Nanobody variants against a DUF2917 domain-containing protein

Target, a DUF2917 domain-containing protein from unclassified Caldilineaceae: MGQEVAIDEKVRVAVRALPAGKIAPRSFVWQGSTHFVIALGRQWVEEVDGVGWRCFLVQTQGQNSFELRWEPVEDEWVLHRGWLVNLV

Starting nanobody: EVQLLESGGGEVQPGGSLRLSCAASGFTNDDYDEHWYRQAPGKQREWVSTIFDDDRILYAESVKGRFTISRDNAKNTLYLQMSSLRAEDTAVYYCARFDWDDFDENVWGQGTLVTVKP

Here is the predicted structure of the unmutated complex.
């Protein structure tokens, strides 16, 4: 994939509502730019310090990939890491 | 069951124009995001443009201002109008649809070759 970069920043995420009360990330703002999700990959649940996070692997424009994590109780999103394919 | 078939590729002079089509066969719907990708010889497949289910449009920086994505839902056809073509636009162009509910349901066309002659 691309070069892995640790990020761990809170981000604002616009979501797509899906059937059965599911959601998926549609876009997020990071480093002053809006990143639009063009493909959704793996989803899983991770528990961190007793808190459950819904994790999404996403591909954005430019073929970069990111791992977004959603905490549903506080409605908080964290951009955990990215895989940056090419900046040229 | 959707199948995608690209057409419209060919050889063109620099500065020229081509229109690619991607006909979807099977069933019509407007809930998919639709994409163009391309792959030049020896390179990784590269995203070109997307039209989302809500008609929002994005372009790769390398094609912005030169390429236009559109679709005709009545004909179940996705288009890519390419203008001001350059040698670096030479590639096999693919259309694609990705499923938001199940990543394994992604559909790719077979590709159409665009060659921009020197």

The site lies mostly on the target's strands, with positive Arg16 and Arg26 alongside nonpolar Leu18, Phe36, Ile38, Ala39 and Leu40. The nanobody meets it with framework Trp47 and its binding loops, CDR1, CDR2 and CDR3. Numbering is sequential along each chain and follows no antibody scheme.

Every structure and binding outcome here is computed rather than measured. Each variant is built on and compared with the baseline, the best design so far.

Problem: Binder Asp55 in CDR2 has no stable target contact, while Trp100 in CDR3 rests against target Arg16, Ala24, Val37 and Leu40. Are Asp55Gly and Trp100Phe likely to reinforce the interaction?

Solution: Yes, it is predicted to be reinforced, and both mutations enter the baseline. Phe100 meets target Arg16 and Leu18, Gly55 makes no lasting contact, and binder Leu58 gains target Gln61. Either mutation could be responsible.

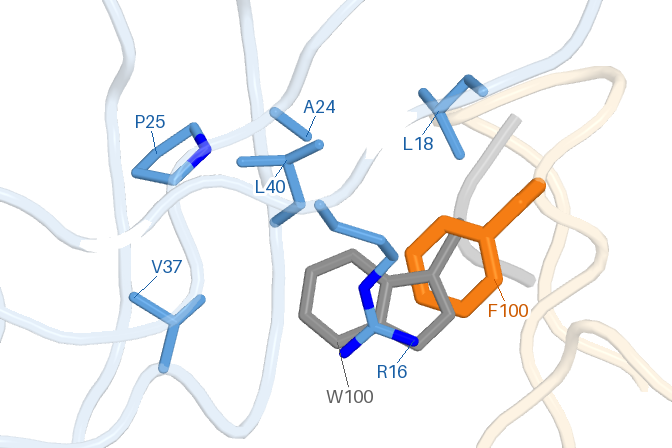
Trp100Phe, with the old side chain gray, the new one orange, and target residues including Arg16, Leu18 and Leu40 blue. Here and below, any dashes link polar atoms that lie close in one sampled model; the text follows the consensus of the predictions, so the two can differ.

Problem: Binder Phe100 touches target Arg16 and Leu18, while neighbouring Asp101 has no regular partner. Judge the Phe100Gly, Asp101Ser variant: does binding drop?

Solution: Yes, predicted binding drops. No reliable bound arrangement emerges, perhaps because glycine removes the side-chain packing and loosens CDR3.

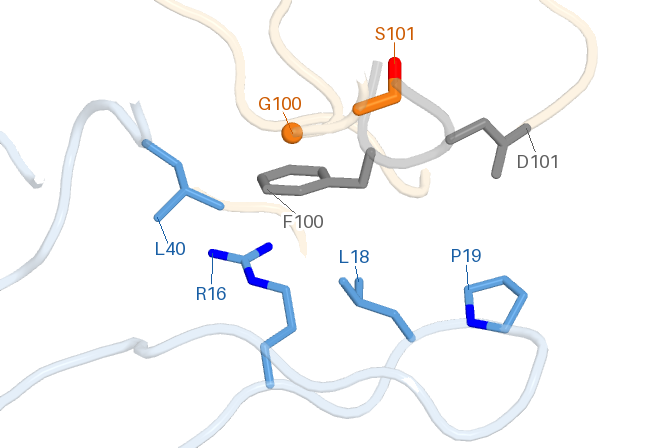
Phe100Gly and Asp101Ser, overlaid on the baseline pose near target Arg16, Leu18 and Leu40.

Problem: Binder Glu34 in CDR1 makes no persistent target contact. State whether Glu34Met is favourable or unfavourable.

Solution: Favourable in the prediction, so Met34 joins the baseline. It makes no persistent contact either, and binder Phe52 loses target Ile38. The contacts do not explain the gain.

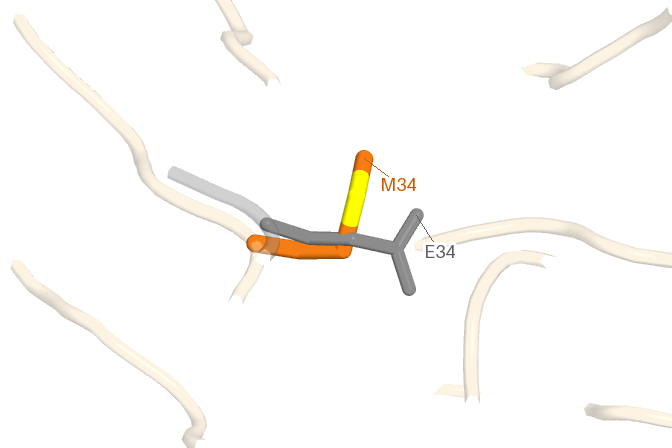
Glu34Met, with no target residue close enough to draw.

Problem: Binder Asp33 forms a salt bridge with target Arg16, Leu58 lies against target Phe36 and Gln61, and Phe98 covers target Ala39. Are Asp33Glu, Leu58Val and Phe98Leu likely to reinforce the interaction?

Solution: No, it is predicted to be severely undermined, and the nanobody's placement becomes uncertain. Each mutation preserves charge or hydrophobicity, suggesting that length or shape matters at one or more of these positions.

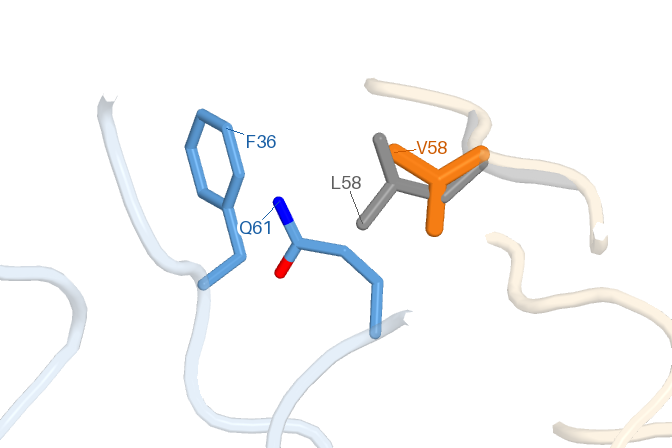
Leu58Val, overlaid on the baseline pose beside target Phe36 and Gln61.

Problem: Binder His35 in CDR1 sits against target Ile38. Judge the His35Leu variant: does binding drop?

Solution: Yes, computed binding drops sharply, with no dependable pose. Although leucine seems a natural partner for isoleucine, this position may need histidine's flat ring or polar nitrogens.

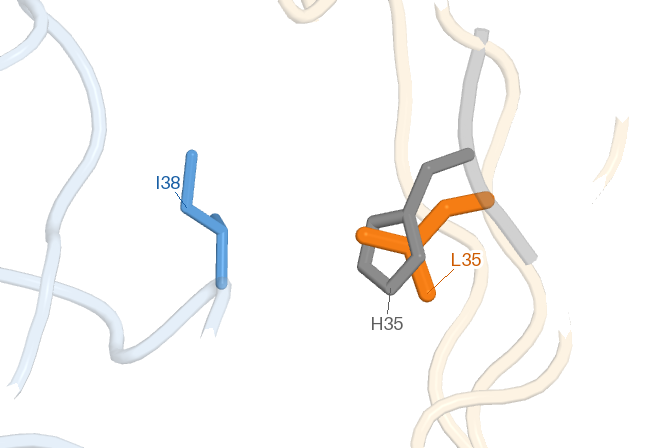
His35Leu beside target Ile38.

Problem: Binder Leu58 in CDR2 contacts target Phe36 and Gln61. Is Leu58Gln favourable or unfavourable?

Solution: Strongly unfavourable, as modelled, and no convincing complex forms. A polar amide is probably a poor substitute for leucine against the target's aromatic ring.

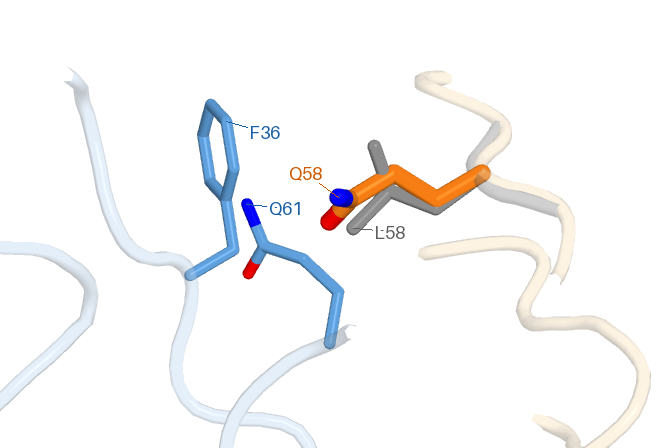
Leu58Gln, overlaid on the baseline pose beside target Phe36 and Gln61.

Problem: Binder His35 touches target Ile38, and Phe52 in CDR2 leans on target Phe36. Are His35Tyr and Phe52Leu likely to reinforce the interaction?

Solution: No, it is expected to be greatly weakened, and the pose is unresolved. Tyrosine may crowd position 35, or the lost ring at 52 may matter; the pair cannot separate these effects.

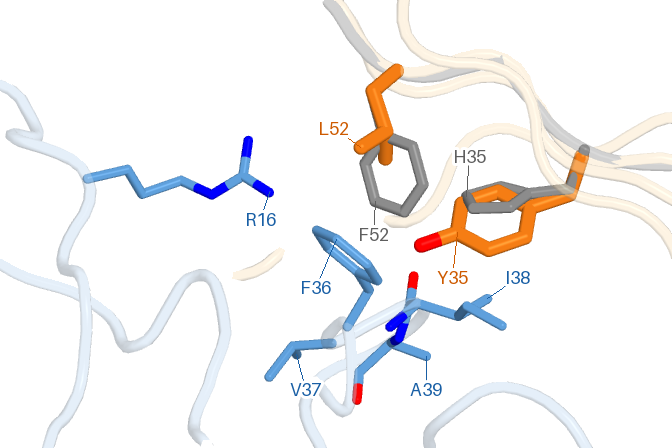
His35Tyr and Phe52Leu, overlaid on the baseline pose near target Phe36, Val37 and Ile38.

Problem: In the current baseline, binder Phe100 reaches target Arg16, Leu18, Ala24, Ala39 and Leu40. Judge the Phe100Lys variant: does binding drop?

Solution: Yes, predicted binding falls steeply, leaving no trustworthy pose. With the rest of this loop unchanged, lysine probably sacrifices broad nonpolar packing while bringing positive charge near target Arg16.

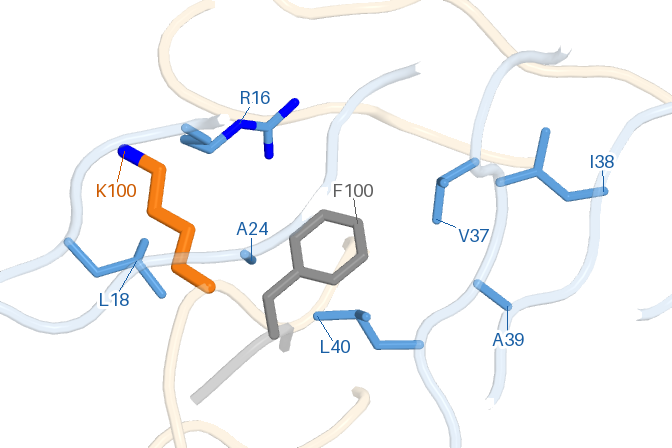
Phe100Lys among target residues including Arg16, Leu18 and Leu40.

Problem: Binder Phe52 rests on target Phe36. State whether Phe52Trp is favourable or unfavourable.

Solution: Very unfavourable in the prediction, which cannot place the nanobody with confidence. Tryptophan is still aromatic, so its extra bulk is a plausible cause.

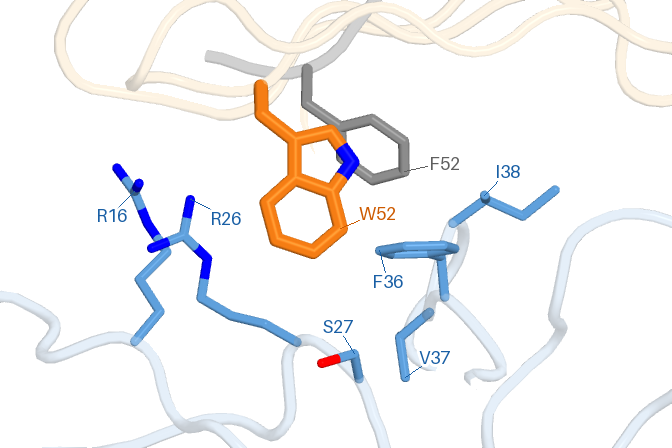
Phe52Trp near target Arg26, Phe36 and Ile38.

Problem: Binder Thr50 in CDR2 grazes target Ile38, Phe52 meets target Phe36, and Asp101 now forms a salt bridge with target Lys22. Are Thr50Val, Phe52Gly and Asp101Ser likely to reinforce the interaction?

Solution: No, the computed interaction is badly undermined, without a credible pose. Removing the ring at 52 may leave a hollow, though no mutation is isolated here.

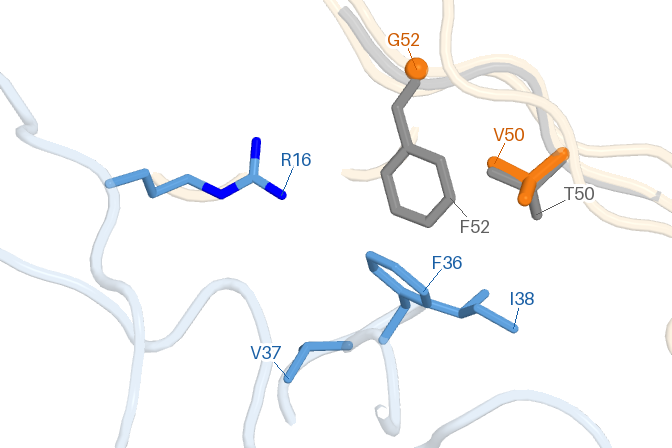
Thr50Val and Phe52Gly, overlaid on the baseline pose near target Phe36 and Ile38.

Problem: Binder Asp33 and Asp101 pair with target Arg16 and Lys22 respectively, and Phe103 in CDR3 covers target Leu40 and Gly41. Judge the Asp33Asn, Asp101Glu, Phe103Leu variant: does binding drop?

Solution: Yes, modelled binding drops heavily. Asn33 only brushes target Arg16, Glu101 lies against target Leu18, Leu103 keeps just target Gly41, and binder Phe52 leaves target Phe36. The lost salt bridges and thinner packing may each contribute.

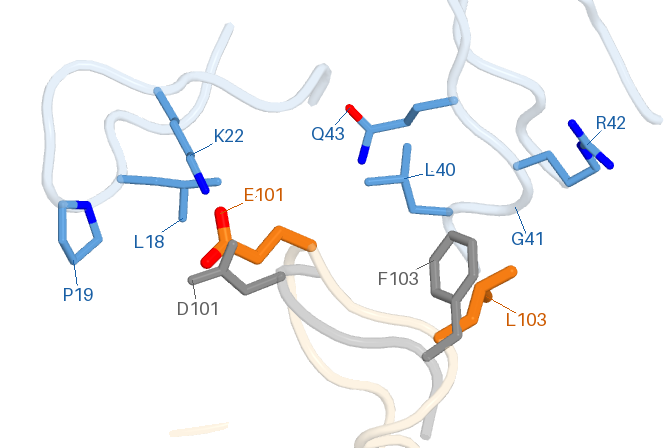
Asp101Glu and Phe103Leu near target Leu18, Lys22, Leu40 and Gly41.

Problem: Binder Asp33 and Asp101 offset the charges of target Arg16 and Lys22. Is Asp33Ile with Asp101Tyr favourable or unfavourable?

Solution: Highly unfavourable, by prediction, with no clear docking position. Neither replacement can form a salt bridge, and leaving target Arg16 beside isoleucine may be costly.

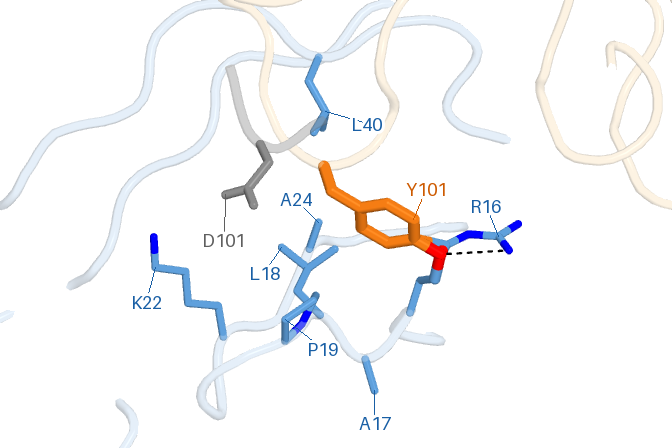
Asp101Tyr near target Leu18, Pro19 and Lys22.

Problem: Binder Phe52 touches target Phe36, Phe100 spans the patch around target Leu18, and Phe103 covers target Leu40 and Gly41. Are Phe52Leu, Phe100Trp and Phe103Gly likely to reinforce the interaction?

Solution: No, it is predicted to be undermined. Leu52 retains target Phe36, Trp100 adds target Val37, and binder His35 gains a hydrogen bond to the backbone of target Ile38. Gly103, however, loses its hold on the target, which may outweigh those additions.

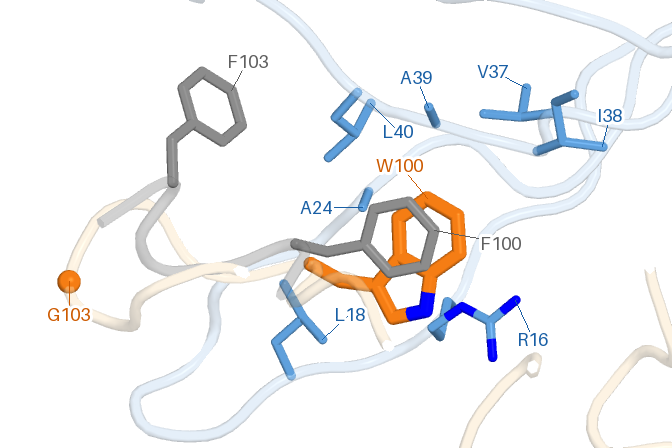
Phe100Trp and Phe103Gly near target Arg16, Leu18, Val37 and Leu40.

Problem: Binder Phe98 meets target Ala39, Asp101 pairs with target Lys22, and Phe103 lies over target Leu40 and Gly41. Judge the Phe98Leu, Asp101Leu, Phe103Arg variant: does binding drop?

Solution: Yes, predicted binding drops a long way. Leu98 merely skims target Ile38 and Ala39, Leu101 touches target Leu18, and Arg103 finds no stable partner. Poorer packing along this target strand is a likely contributor.

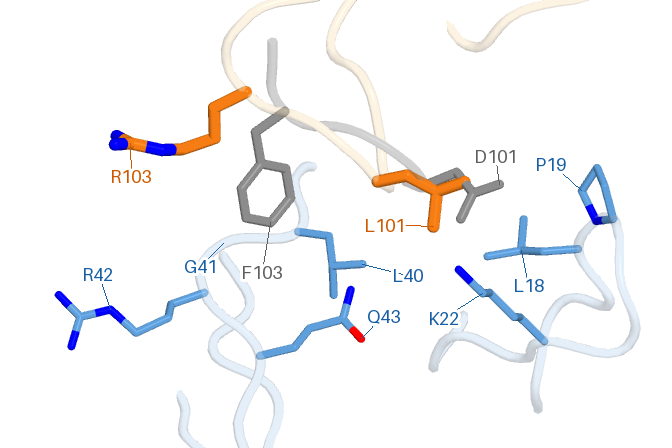
Asp101Leu and Phe103Arg near target Leu18, Lys22, Leu40 and Gly41.

Problem: Binder Phe100 contacts target Arg16, Leu18, Ala24, Ala39 and Leu40, Asp101 pairs with target Lys22, and Phe103 covers target Leu40 and Gly41. Are Phe100Lys, Asp101Ser and Phe103Pro together favourable or unfavourable?

Solution: Favourable in the prediction, and all three enter the baseline. Lys100 lies along target Leu18 and Arg16 despite the like charge, Ser101 makes a backbone hydrogen bond to target Gln43, and Pro103 keeps target Leu40 and Gly41. Binder Phe52 shifts from target Phe36 to Val37. Since Phe100Lys alone fares badly, its companions probably accommodate it, perhaps through proline reshaping the loop.

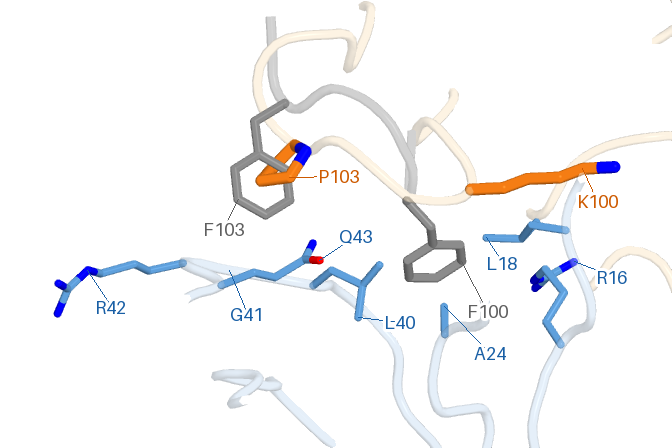
Phe100Lys and Phe103Pro near target Arg16, Leu18, Leu40 and Gly41.

Problem: Binder Ser101 has a backbone hydrogen bond to target Gln43. Is Ser101Asp likely to reinforce the interaction?

Solution: No, predicted binding stays about the same, and the baseline keeps serine. Asp101 preserves that bond, touches target Leu18 and forms a salt bridge with target Lys22, while binder Phe52 loses target Val37. The bridge seems to offer little net benefit.

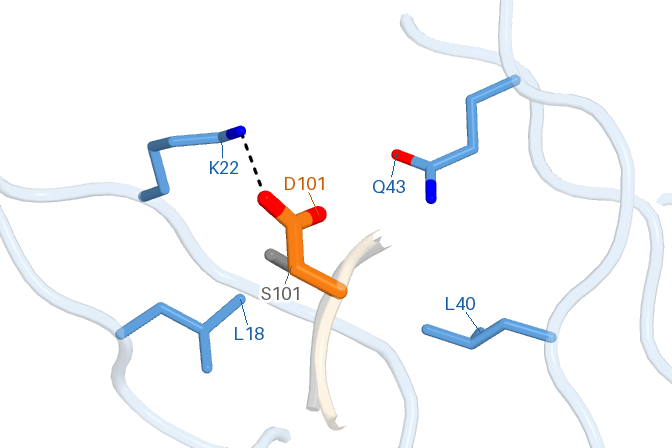
Ser101Asp near target Leu18, Lys22 and Gln43.

The best design overall: EVQLLESGGGEVQPGGSLRLSCAASGFTNDDYDMHWYRQAPGKQREWVSTIFDDGRILYAESVKGRFTISRDNAKNTLYLQMSSLRAEDTAVYYCARFDKSDPDENVWGQGTLVTVKP

Relative to the start, it carries Glu34Met, Asp55Gly, Trp100Lys, Asp101Ser and Phe103Pro. Its predicted binding is far better, and its interface is modelled with moderate confidence.

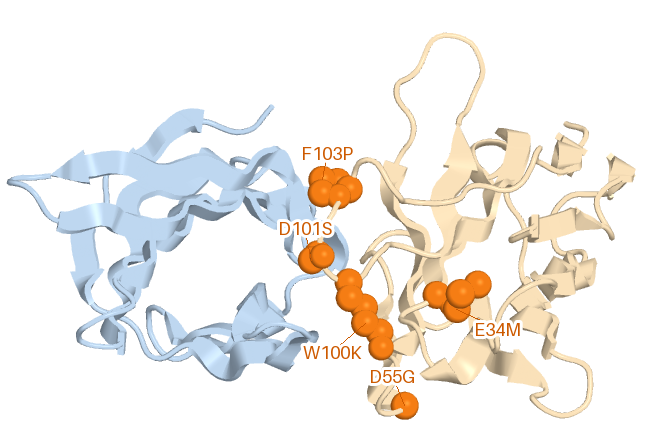
The final complex, with the target pale blue, the binder pale orange, and side chains that differ from the start as orange spheres.

For this target, the predictions favour acidic side chains facing the arginines: binder Asp33 and Asp53 for target Arg16, and Asp53 and Asp54 for target Arg26. They also favour closely fitted packing over target Phe36 to Ala39, supplied by binder His35, Trp47, Phe52, Arg56, Leu58 and Phe98. Single mutations support histidine at 35, phenylalanine at 52 and leucine at 58; the others rest on contacts or combined mutations. Met34 helps without a steady contact.

In CDR3, the predictions favour Lys100, Ser101 and Pro103 as a set, with a nonpolar ring at 103 over target Leu40 and Gly41, and aspartate about equally acceptable at 101. They argue against leucine at binder position 35, extra bulk at 52, a polar amide at 58, and lysine at 100 without the accompanying loop changes.